The starting design was a 76-residue helical minibinder against an IrrE N-terminal-like domain-containing protein from Bacillota. Every structure and every effect described here was computed rather than measured.

Target sequence: MDYKTKKMSRKTARMLAGILRKIFEVDPGGAFPILDVLEKIPDKFENSNYEVVDDDKLDINNPARCFQNAAGGFTIQIKESVYDGAYRYYTGAYRDHITHELCHVFLFSIGYTPVMDRSFNDNELKAYESVEWQAKAVCGEVMMPYEETKGMIPYEIMAKYGVSSAQAKYRQKY

Starting design: SNNKKFDEMTDDDLYELFKEATGSDDYDDMLVVRDIITMYKIDPGLEGMGIDELKKLDISLEALLDFVGEVLARDN

Backbone model:
Amino acid sequence: MDYKTKKMSRKTARMLAGILRKIFEVDPGGAFPILDVLEKIPDKFENSNYEVVDDDKLDINNPARCFQNAAGGFTIQIKESVYDGAYRYYTGAYRDHITHELCHVFLFSIGYTPVMDRSFNDNELKAYESVEWQAKAVCGEVMMPYEETKGMIPYEIMAKYGVSSAQAKYRQKY
Amino acid sequence: SNNKKFDEMTDDDLYELFKEATGSDDYDDMLVVRDIITMYKIDPGLEGMGIDELKKLDISLEALLDFVGEVLARDN
């Protein structure tokens, strides 16, 4: 399910991704170290954390999720299989799933919150106002920073940033 | 009147003020600046983050920082 929020441009997505890397003190010129970043969440976002859960705790089509917890912060839940895939194989798709949820936490914390009135369906939602589009856009920029990658071919992006061929080809278009 | 607090401004309100203050009509640049203002307002510990992103805009950094400061001051 998707929600409407305030507008975001691709320039904004690139800026926000750069700031997110800076918040977590991630050096330029490399893969986003999402598993190390997860450990820093409590230090960077008040009352926030992550947890690895058995795969049957989340829907079959939901590799990870985030929600606002009782303390008013955010919790990221990650399927064990997805966490293990990111850890053991450094799989770009699994790392993308986890990084996507971190982007939701970040965007919510800086005012990209859902509009309370949901009088129309998801099919009427413009991409630049879509919560899921925004998280995907920022996530792509976090994993493959535009300025660092815009002159690279897909194989270079894959090797240096640890992303899939599909992700690297997506970068080339945007 | 024209001294709306940041939380009371629509994106279009901010855009008109942005154009007056910076001379730029780039709406996407205004959205970048809007989010920097939002972050500084929510968490003053983030102050200074985003300066590198402001430098990428085709607008003088001095004009951008003056604009950011003006808008933040409206909430006081």
């Amino acid at each position: 399910m998707d929600y409407k929020t305030k507008k975001m441009s691709r320039k904004t997505a690139r800026m926000l991704a750069g700031i997110l890397r800076k918040i977590f003190e991630v050096d330029p010129g490399g893969a986003f170290p999402i598993l190390d970043v997860l450990e820093k969440i409590p230090d960077k976002f008040e009352n926030s954390n992550y947890e690895v859960v058995d795969d049957d705790k989340l829907d079959i089509n939901n590799p990870a999720r985030c929600f606002q917890n009782a303390a008013g912060g955010f919790t990221i839940q990650i399927k064990e299989s997805v966490y293990d895939g990111a850890y053991r194989y450094y799989t770009g798709a699994y790392r993308d799933h986890i990084t996507h949820e971190l982007c939701h936490v970040f965007l919510f914390s800086i005012g990209y919150t859902p509009v309370m009135d949901r009088s129309f369906n998801d099919n009427e939602l413009k991409a630049y106002e879509s919560v899921e589009w925004q998280a995907k856009a920022v996530c792509g920029e976090v994993m493959m920073p535009y300025e660092e990658t815009k002159g690279m071919i897909p194989y270079e992006i894959m090797a240096k940033y640890g992303v899939s061929s599909a992700q690297a080809k997506y970068r080339q278009k945007y | 009147s024209n001294n709306k607090k940041f939380d009371e401004m629509t994106d279009d309100d901010l855009y008109e003020l942005f154009k007056e203050a910076t001379g730029s009509d780039d709406y996407d640049d205004m959205l970048v600046v809007r989010d920097i203002i939002t972050m500084y307002k929510i968490d003053p510990g983030l102050e200074g983050m985003g300066i590198d992103e402001l430098k990428k805009l085709d607008i003088s950094l001095e004009a951008l920082l003056d604009f950011v400061g003006e808008v933040l001051a409206r909430d006081n």

The binder's second helix made most of the interface. At one end, its Asp26, Asp28 and Asp29 gathered around target Lys11, while its Arg34 and Asp35 met target Lys6 and Tyr112. Binder Val32, Ile36, Met39 and Ile42 lay along a nonpolar stretch of the target that included Met15, Leu16, Ile19 and Ile110. From the third helix, Met49 reached target Lys22 and Ile23, and Glu53 touched target Met15.

## Candidate 1: positions 29 and 34

Asp29Glu with Arg34Met made the binder far less sticky toward the target in the prediction. No reliable binding arrangement emerged. Binder Asp29 had formed a salt bridge with target Lys11. Arg34, despite sitting near the like-charged target Lys6, had hydrogen-bonded to the target's Tyr112 and Lys7 backbone. Glutamate keeps the acidic charge, but methionine cannot donate those hydrogen bonds, making Arg34Met the likelier cause.

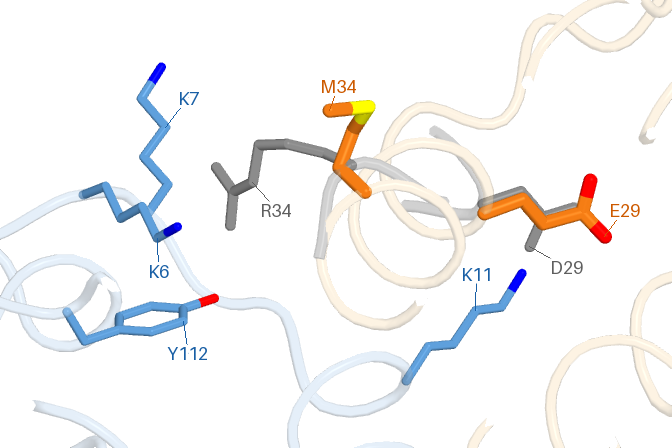
Arg34Met and Asp29Glu, overlaid on the earlier pose near target Lys6, Lys7, Lys11 and Tyr112, with old side chains gray, new ones orange and target residues blue. Here and below, any dashes link polar atoms that lie close in one sampled model; some don't hold up in repeat predictions, and the text doesn't count them.

## Candidate 2: positions 34 and 35

With Arg34Asp and Asp35Gln, predicted affinity was severely compromised. The model could not place the binder with confidence. An acid at position 34 might seem to suit target Lys6, but it gives up arginine's reach and hydrogen-bond donors. Neutral Gln35 also could not keep the salt bridge from Asp35 to that lysine. Either loss could have been responsible.

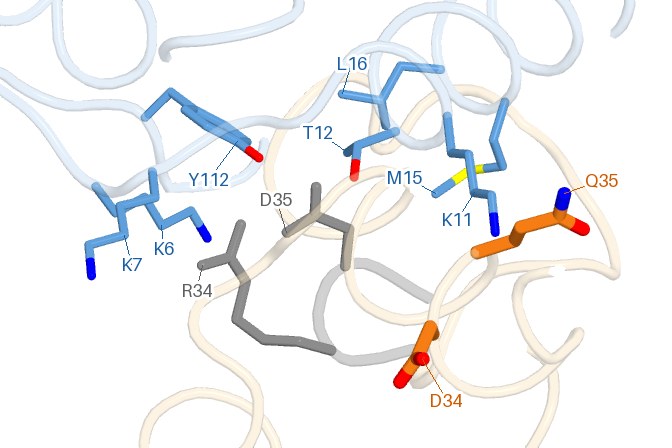
Arg34Asp and Asp35Gln, overlaid on the earlier pose near target Lys6, Lys7 and Tyr112.

## Candidate 3: positions 49 and 68

The computed outcome of Met49Ile with Val68Ile was a large loss of engagement. The complex had no dependable geometry. Binder Met49 had rested against target Lys22 and Ile23, whereas Val68, in the fourth helix, made no lasting target contact. Branched isoleucine might have fitted poorly at the interface, or the larger residue at 68 might have disturbed the binder's fold.

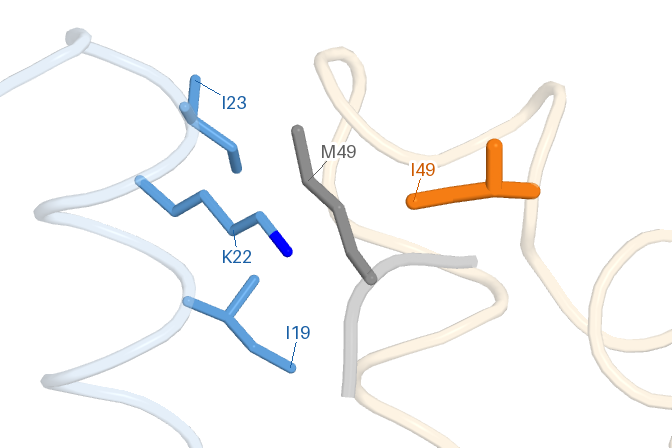
Met49Ile, overlaid on the earlier pose near target Ile19, Lys22 and Ile23.

## Candidate 4: position 35

The binder with Asp35Glu was predicted to be a much weaker hit than the working design. Its placement on the target became uncertain. Asp35 had paired with target Lys6 while touching and hydrogen-bonding to target Tyr112. This lone mutation kept the charge and added only a methylene group, suggesting that the site needed its carboxylate at aspartate's shorter reach.

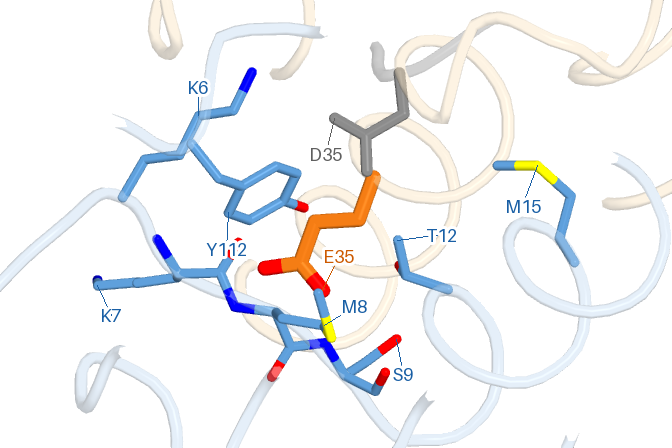
Asp35Glu, overlaid on the earlier pose near target Lys6, Thr12 and Tyr112.

## Candidate 5: position 47

Glu47Lys gave a better predicted binder and became the working design. Neither residue at this third-helix position made steady contact with the target. The only new feature was that binder Lys56 came near target Lys22, a pairing of like charges that would not normally help. The contacts did not explain the gain.

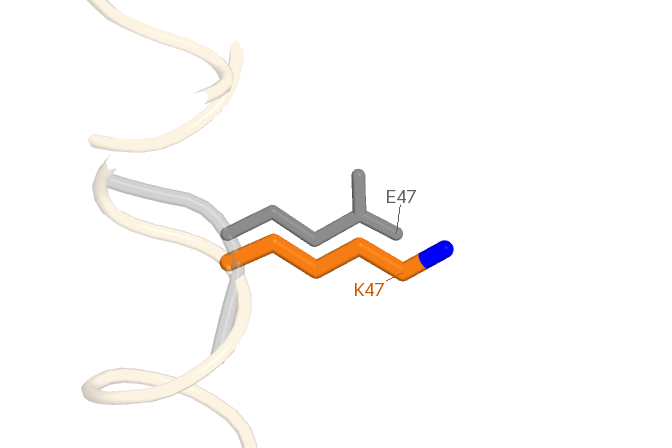
Glu47Lys, with no target residue close enough to be drawn.

## Candidate 6: positions 27 and 52

In the variant with Tyr27His and Asp52Asn, the modelled interaction was greatly weakened. No convincing complex was found. Binder Tyr27 had only grazed target Lys7, and Asp52 had only grazed target Lys22. Such light contacts did not account for so large a drop, though removing an acid near a lysine or altering the binder's own packing may have contributed.

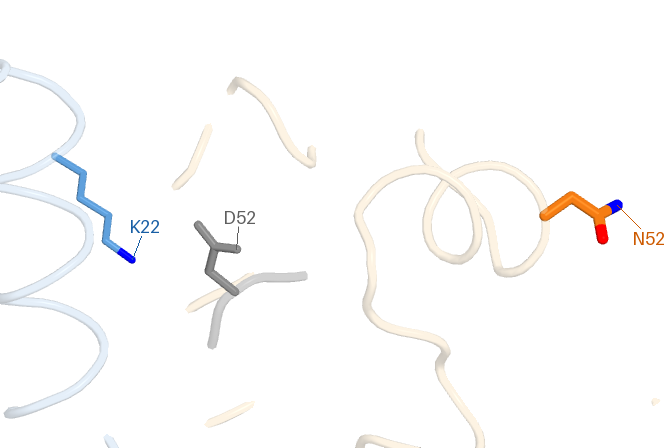
Asp52Asn, overlaid on the earlier pose near target Lys22.

## Candidate 7: positions 39 and 42

Met39Asn with Ile42Met left the binder far less sticky, according to the model. It no longer settled into a clear position. Binder Met39 had nestled among target Met15, Leu16, Ile19 and Ile110, with Ile42 also against Ile110. Burying a short, polar asparagine among those nonpolar groups would be costly and plausibly drove the loss, although Ile42Met was not tested separately.

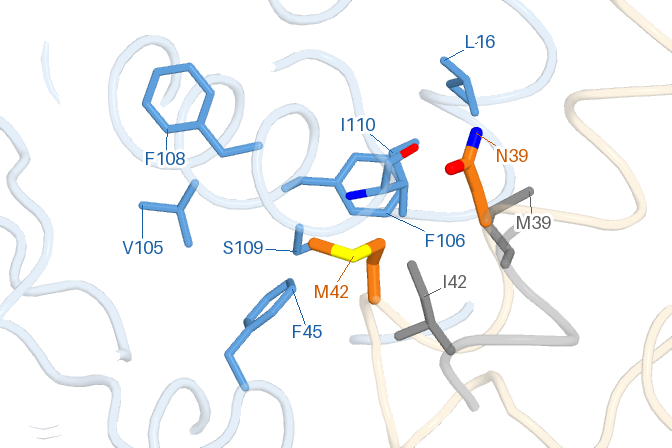
Met39Asn and Ile42Met, overlaid on the earlier pose near target Leu16, Phe106 and Ile110.

## Candidate 8: positions 32 and 49

Expected affinity fell sharply with Val32Ala and Met49Lys. Binder Val32 had touched target Lys11 and Met15, but the smaller alanine reached only Met15. Met49 had covered target Ile19, Lys22 and Ile23, whereas Lys49 met only the like-charged Lys22. Binder Asp28 also lost its hold on target Lys11, as did Met39 on target Met15. Thinner nonpolar coverage from both helices was a likely explanation.

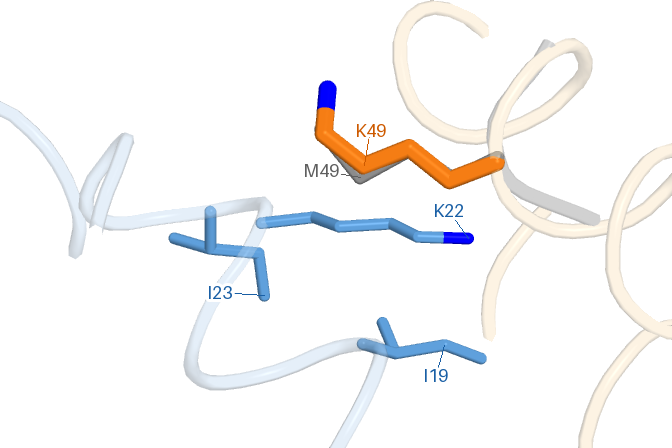
Met49Lys beside target Ile19, Lys22 and Ile23.

## Candidate 9: positions 21 and 39

Ala21Lys with Met39Leu improved predicted engagement, and both were carried forward. Position 21, in the first helix, made no steady target contact before or after. Leu39 kept target Ile19 and picked up Phe106, while methionine's contacts with Met15, Leu16 and Ile110 dropped away. Binder Val32 and Asp35 both gained contact with target Thr12. Leucine may have seated the second helix more snugly, but an indirect contribution from Lys21 could not be excluded.

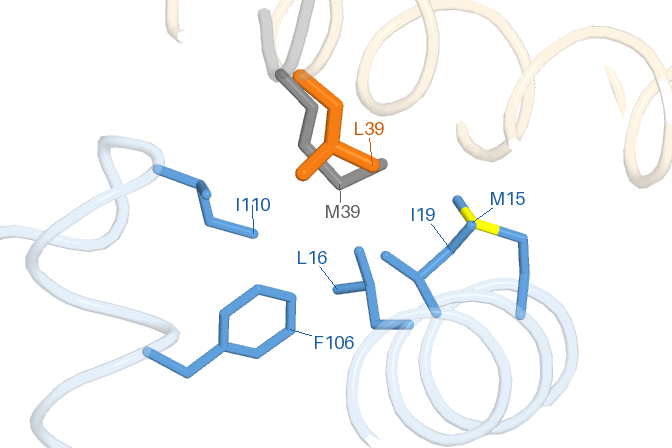
Met39Leu among target Met15, Leu16, Ile19, Phe106 and Ile110.

## Candidate 10: positions 11 and 39

The binder carrying Asp11Phe and Leu39Thr came out as a far weaker predicted hit. The model gave no trustworthy placement. Binder Asp11 had merely brushed target Lys7, while Leu39 had pressed against target Ile19 and Phe106. Threonine is shorter and brings a hydroxyl into that oily patch, echoing the asparagine candidate, though the exchange of an acid for phenylalanine may also have hurt.

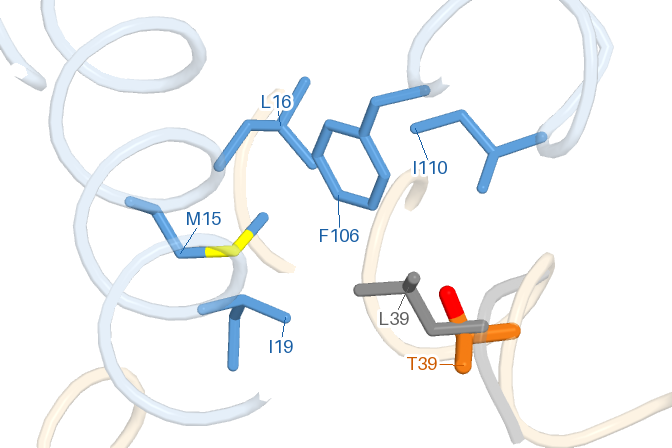
Leu39Thr, overlaid on the earlier pose near target Ile19, Phe106 and Ile110.

## Candidate 11: positions 11 and 38

Asp11Glu with Thr38Asp produced a much worse binder in the calculation. How it would sit was left unresolved. The first mutation conserved the charge at a marginal contact with target Lys7. The second put a carboxylate where binder Thr38 had leaned on target Ile110. A charge against that hydrocarbon side chain seemed the more probable liability.

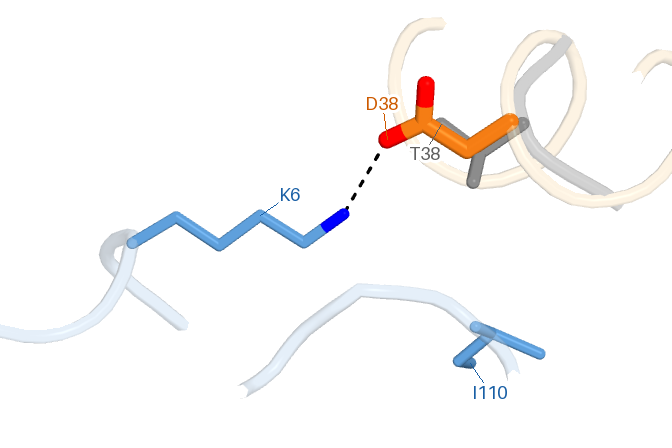
Thr38Asp beside target Lys6 and Ile110.

## Candidate 12: positions 49 and 50

With Met49Ile and Gly50Leu, the predicted interaction was strengthened, and this variant became the working design. Binder Ile49 kept methionine's contact with target Lys22 but not with Ile23. Gly50 had made no steady contact, and Leu50 just reached target Ile19. Leucine may have added a little nonpolar cover or steadied the third helix, since it favors helices more than glycine does. Met49Ile had also appeared in candidate 3, so its effect apparently depended on the accompanying changes, or Val68Ile had caused that earlier loss.

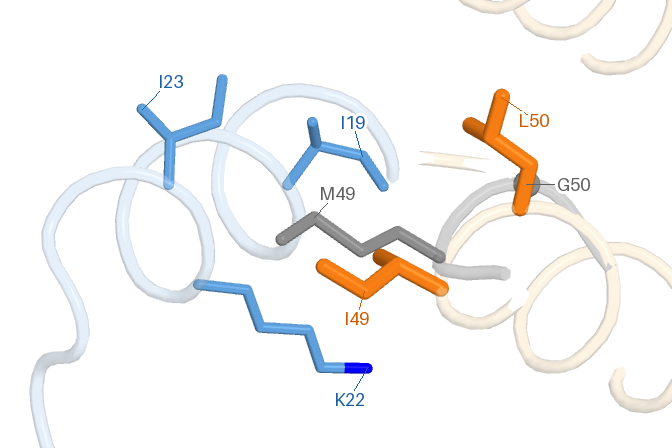
Met49Ile and Gly50Leu beside target Ile19, Lys22 and Ile23.

## Candidate 13: positions 28 and 53

Asp28Val with Glu53Met made the modelled binder far less sticky. No well-defined complex remained. Binder Asp28 had sat against target Ser9 and Lys11. Glu53 by then lay across target Met15 and Ile19 and formed a salt bridge with Lys22. Both mutations removed an acid beside a target lysine, which probably eroded the charge complementarity at both ends of the site.

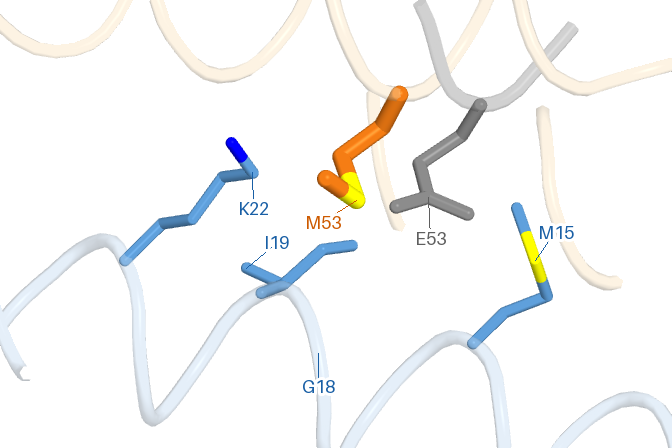
Glu53Met beside target Met15, Ile19 and Lys22.

## Candidate 14: positions 29 and 39

Predicted affinity was reduced by Asp29Glu with Leu39Val. Binder Glu29 still touched target Lys11 but lost aspartate's salt bridge. Leu39 had been reaching target Ile19, Phe106 and Ile110, and the shorter valine kept only Ile110. Firmer contact between binder Leu50 and target Ile19 evidently did not compensate. The complex survived with Glu29 here, which added some suspicion to Arg34Met in candidate 1, although the background differed.

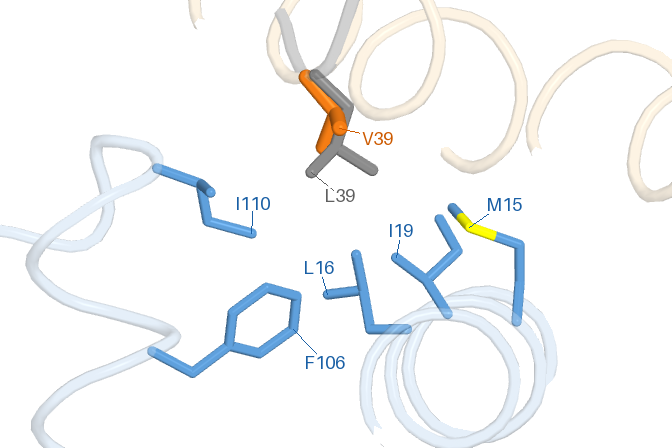
Leu39Val among target Ile19, Phe106 and Ile110.

## Candidate 15: positions 36 and 53

For computed engagement, Ile36Val with Glu53Val was a loss. Binder Val36 fell short of target Met15, which isoleucine had touched. Val53 kept the contacts with target Met15 and Ile19 but could not form the salt bridge to Lys22. Binder Val32 also slipped off target Thr12. Lost packing and lost charge pairing could each have contributed.

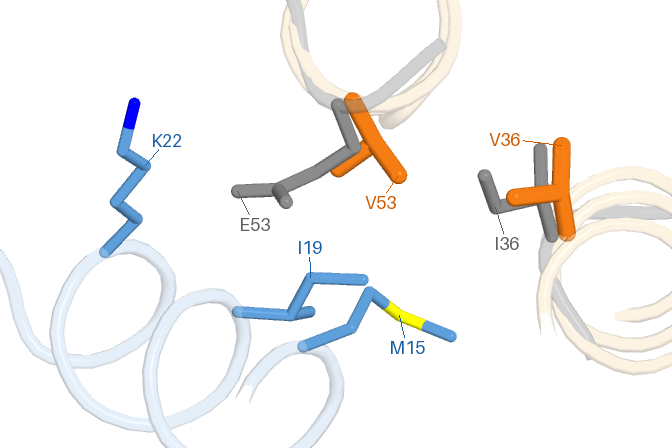
Glu53Val and Ile36Val beside target Met15, Ile19 and Lys22.

## Candidate 16: position 31

The binder with Leu31Ile was a weaker predicted hit than the working design. Leu31 had lightly skimmed target Lys7, Ser9 and Thr12, whereas isoleucine sat more firmly against Thr12 alone. Size and polarity were unchanged, so shape probably mattered: branching next to the backbone may have suited this helical position less well.

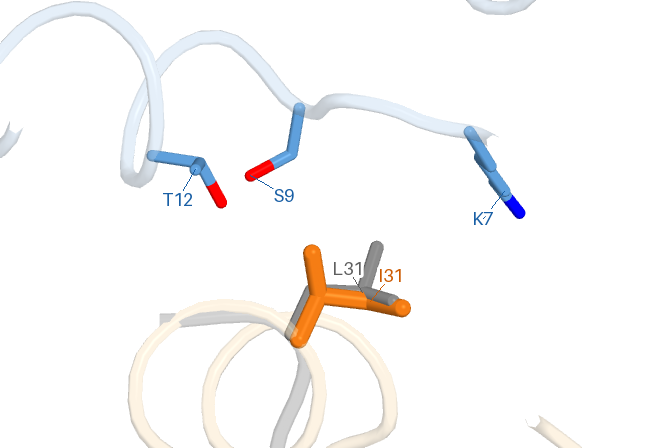
Leu31Ile beside target Lys7, Ser9 and Thr12.

## What the target favored

The best design was candidate 12, carrying Ala21Lys, Met39Leu, Glu47Lys, Met49Ile and Gly50Leu. It was predicted to bind far better than the start, with a confidently modelled interface.

Final design: SNNKKFDEMTDDDLYELFKEKTGSDDYDDMLVVRDIITLYKIDPGLKGILIDELKKLDISLEALLDFVGEVLARDN

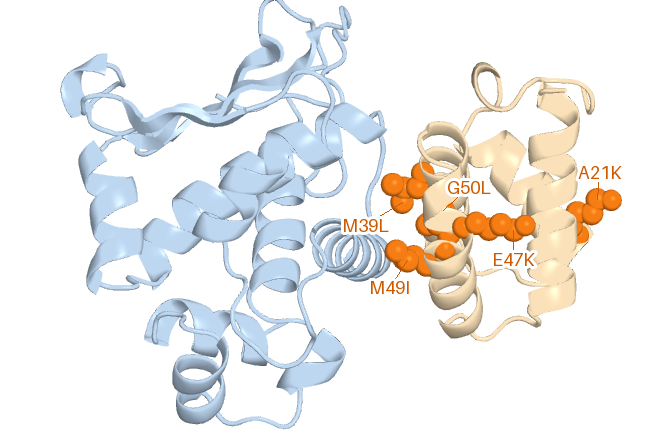
The whole final complex, with the target pale blue, the binder pale orange and side chains that differ from the start as orange spheres.

The predictions favored precisely placed polar groups around a nonpolar center. The clearest preference was for binder Asp35 against target Lys6 and Tyr112, where even glutamate fared badly. Other preferences rested mostly on paired mutations and were less certain. They pointed to keeping Arg34 for its hydrogen bonds, the aspartates at 26, 28 and 29 around target Lys11, and Glu53 opposite target Lys22.

In the center, the predictions favored leucine at binder position 39, long enough to reach target Ile19, Phe106 and Ile110. They also supported Val32 and Ile36 over target Met15, Thr38 and Ile42 against target Ile110, leucine at 31, and nonpolar residues at 49 and 50. They argued against shortening these side chains, introducing polar or charged groups at 39, placing a charge at 38 or 49, or stripping away the acids that faced the target's lysines.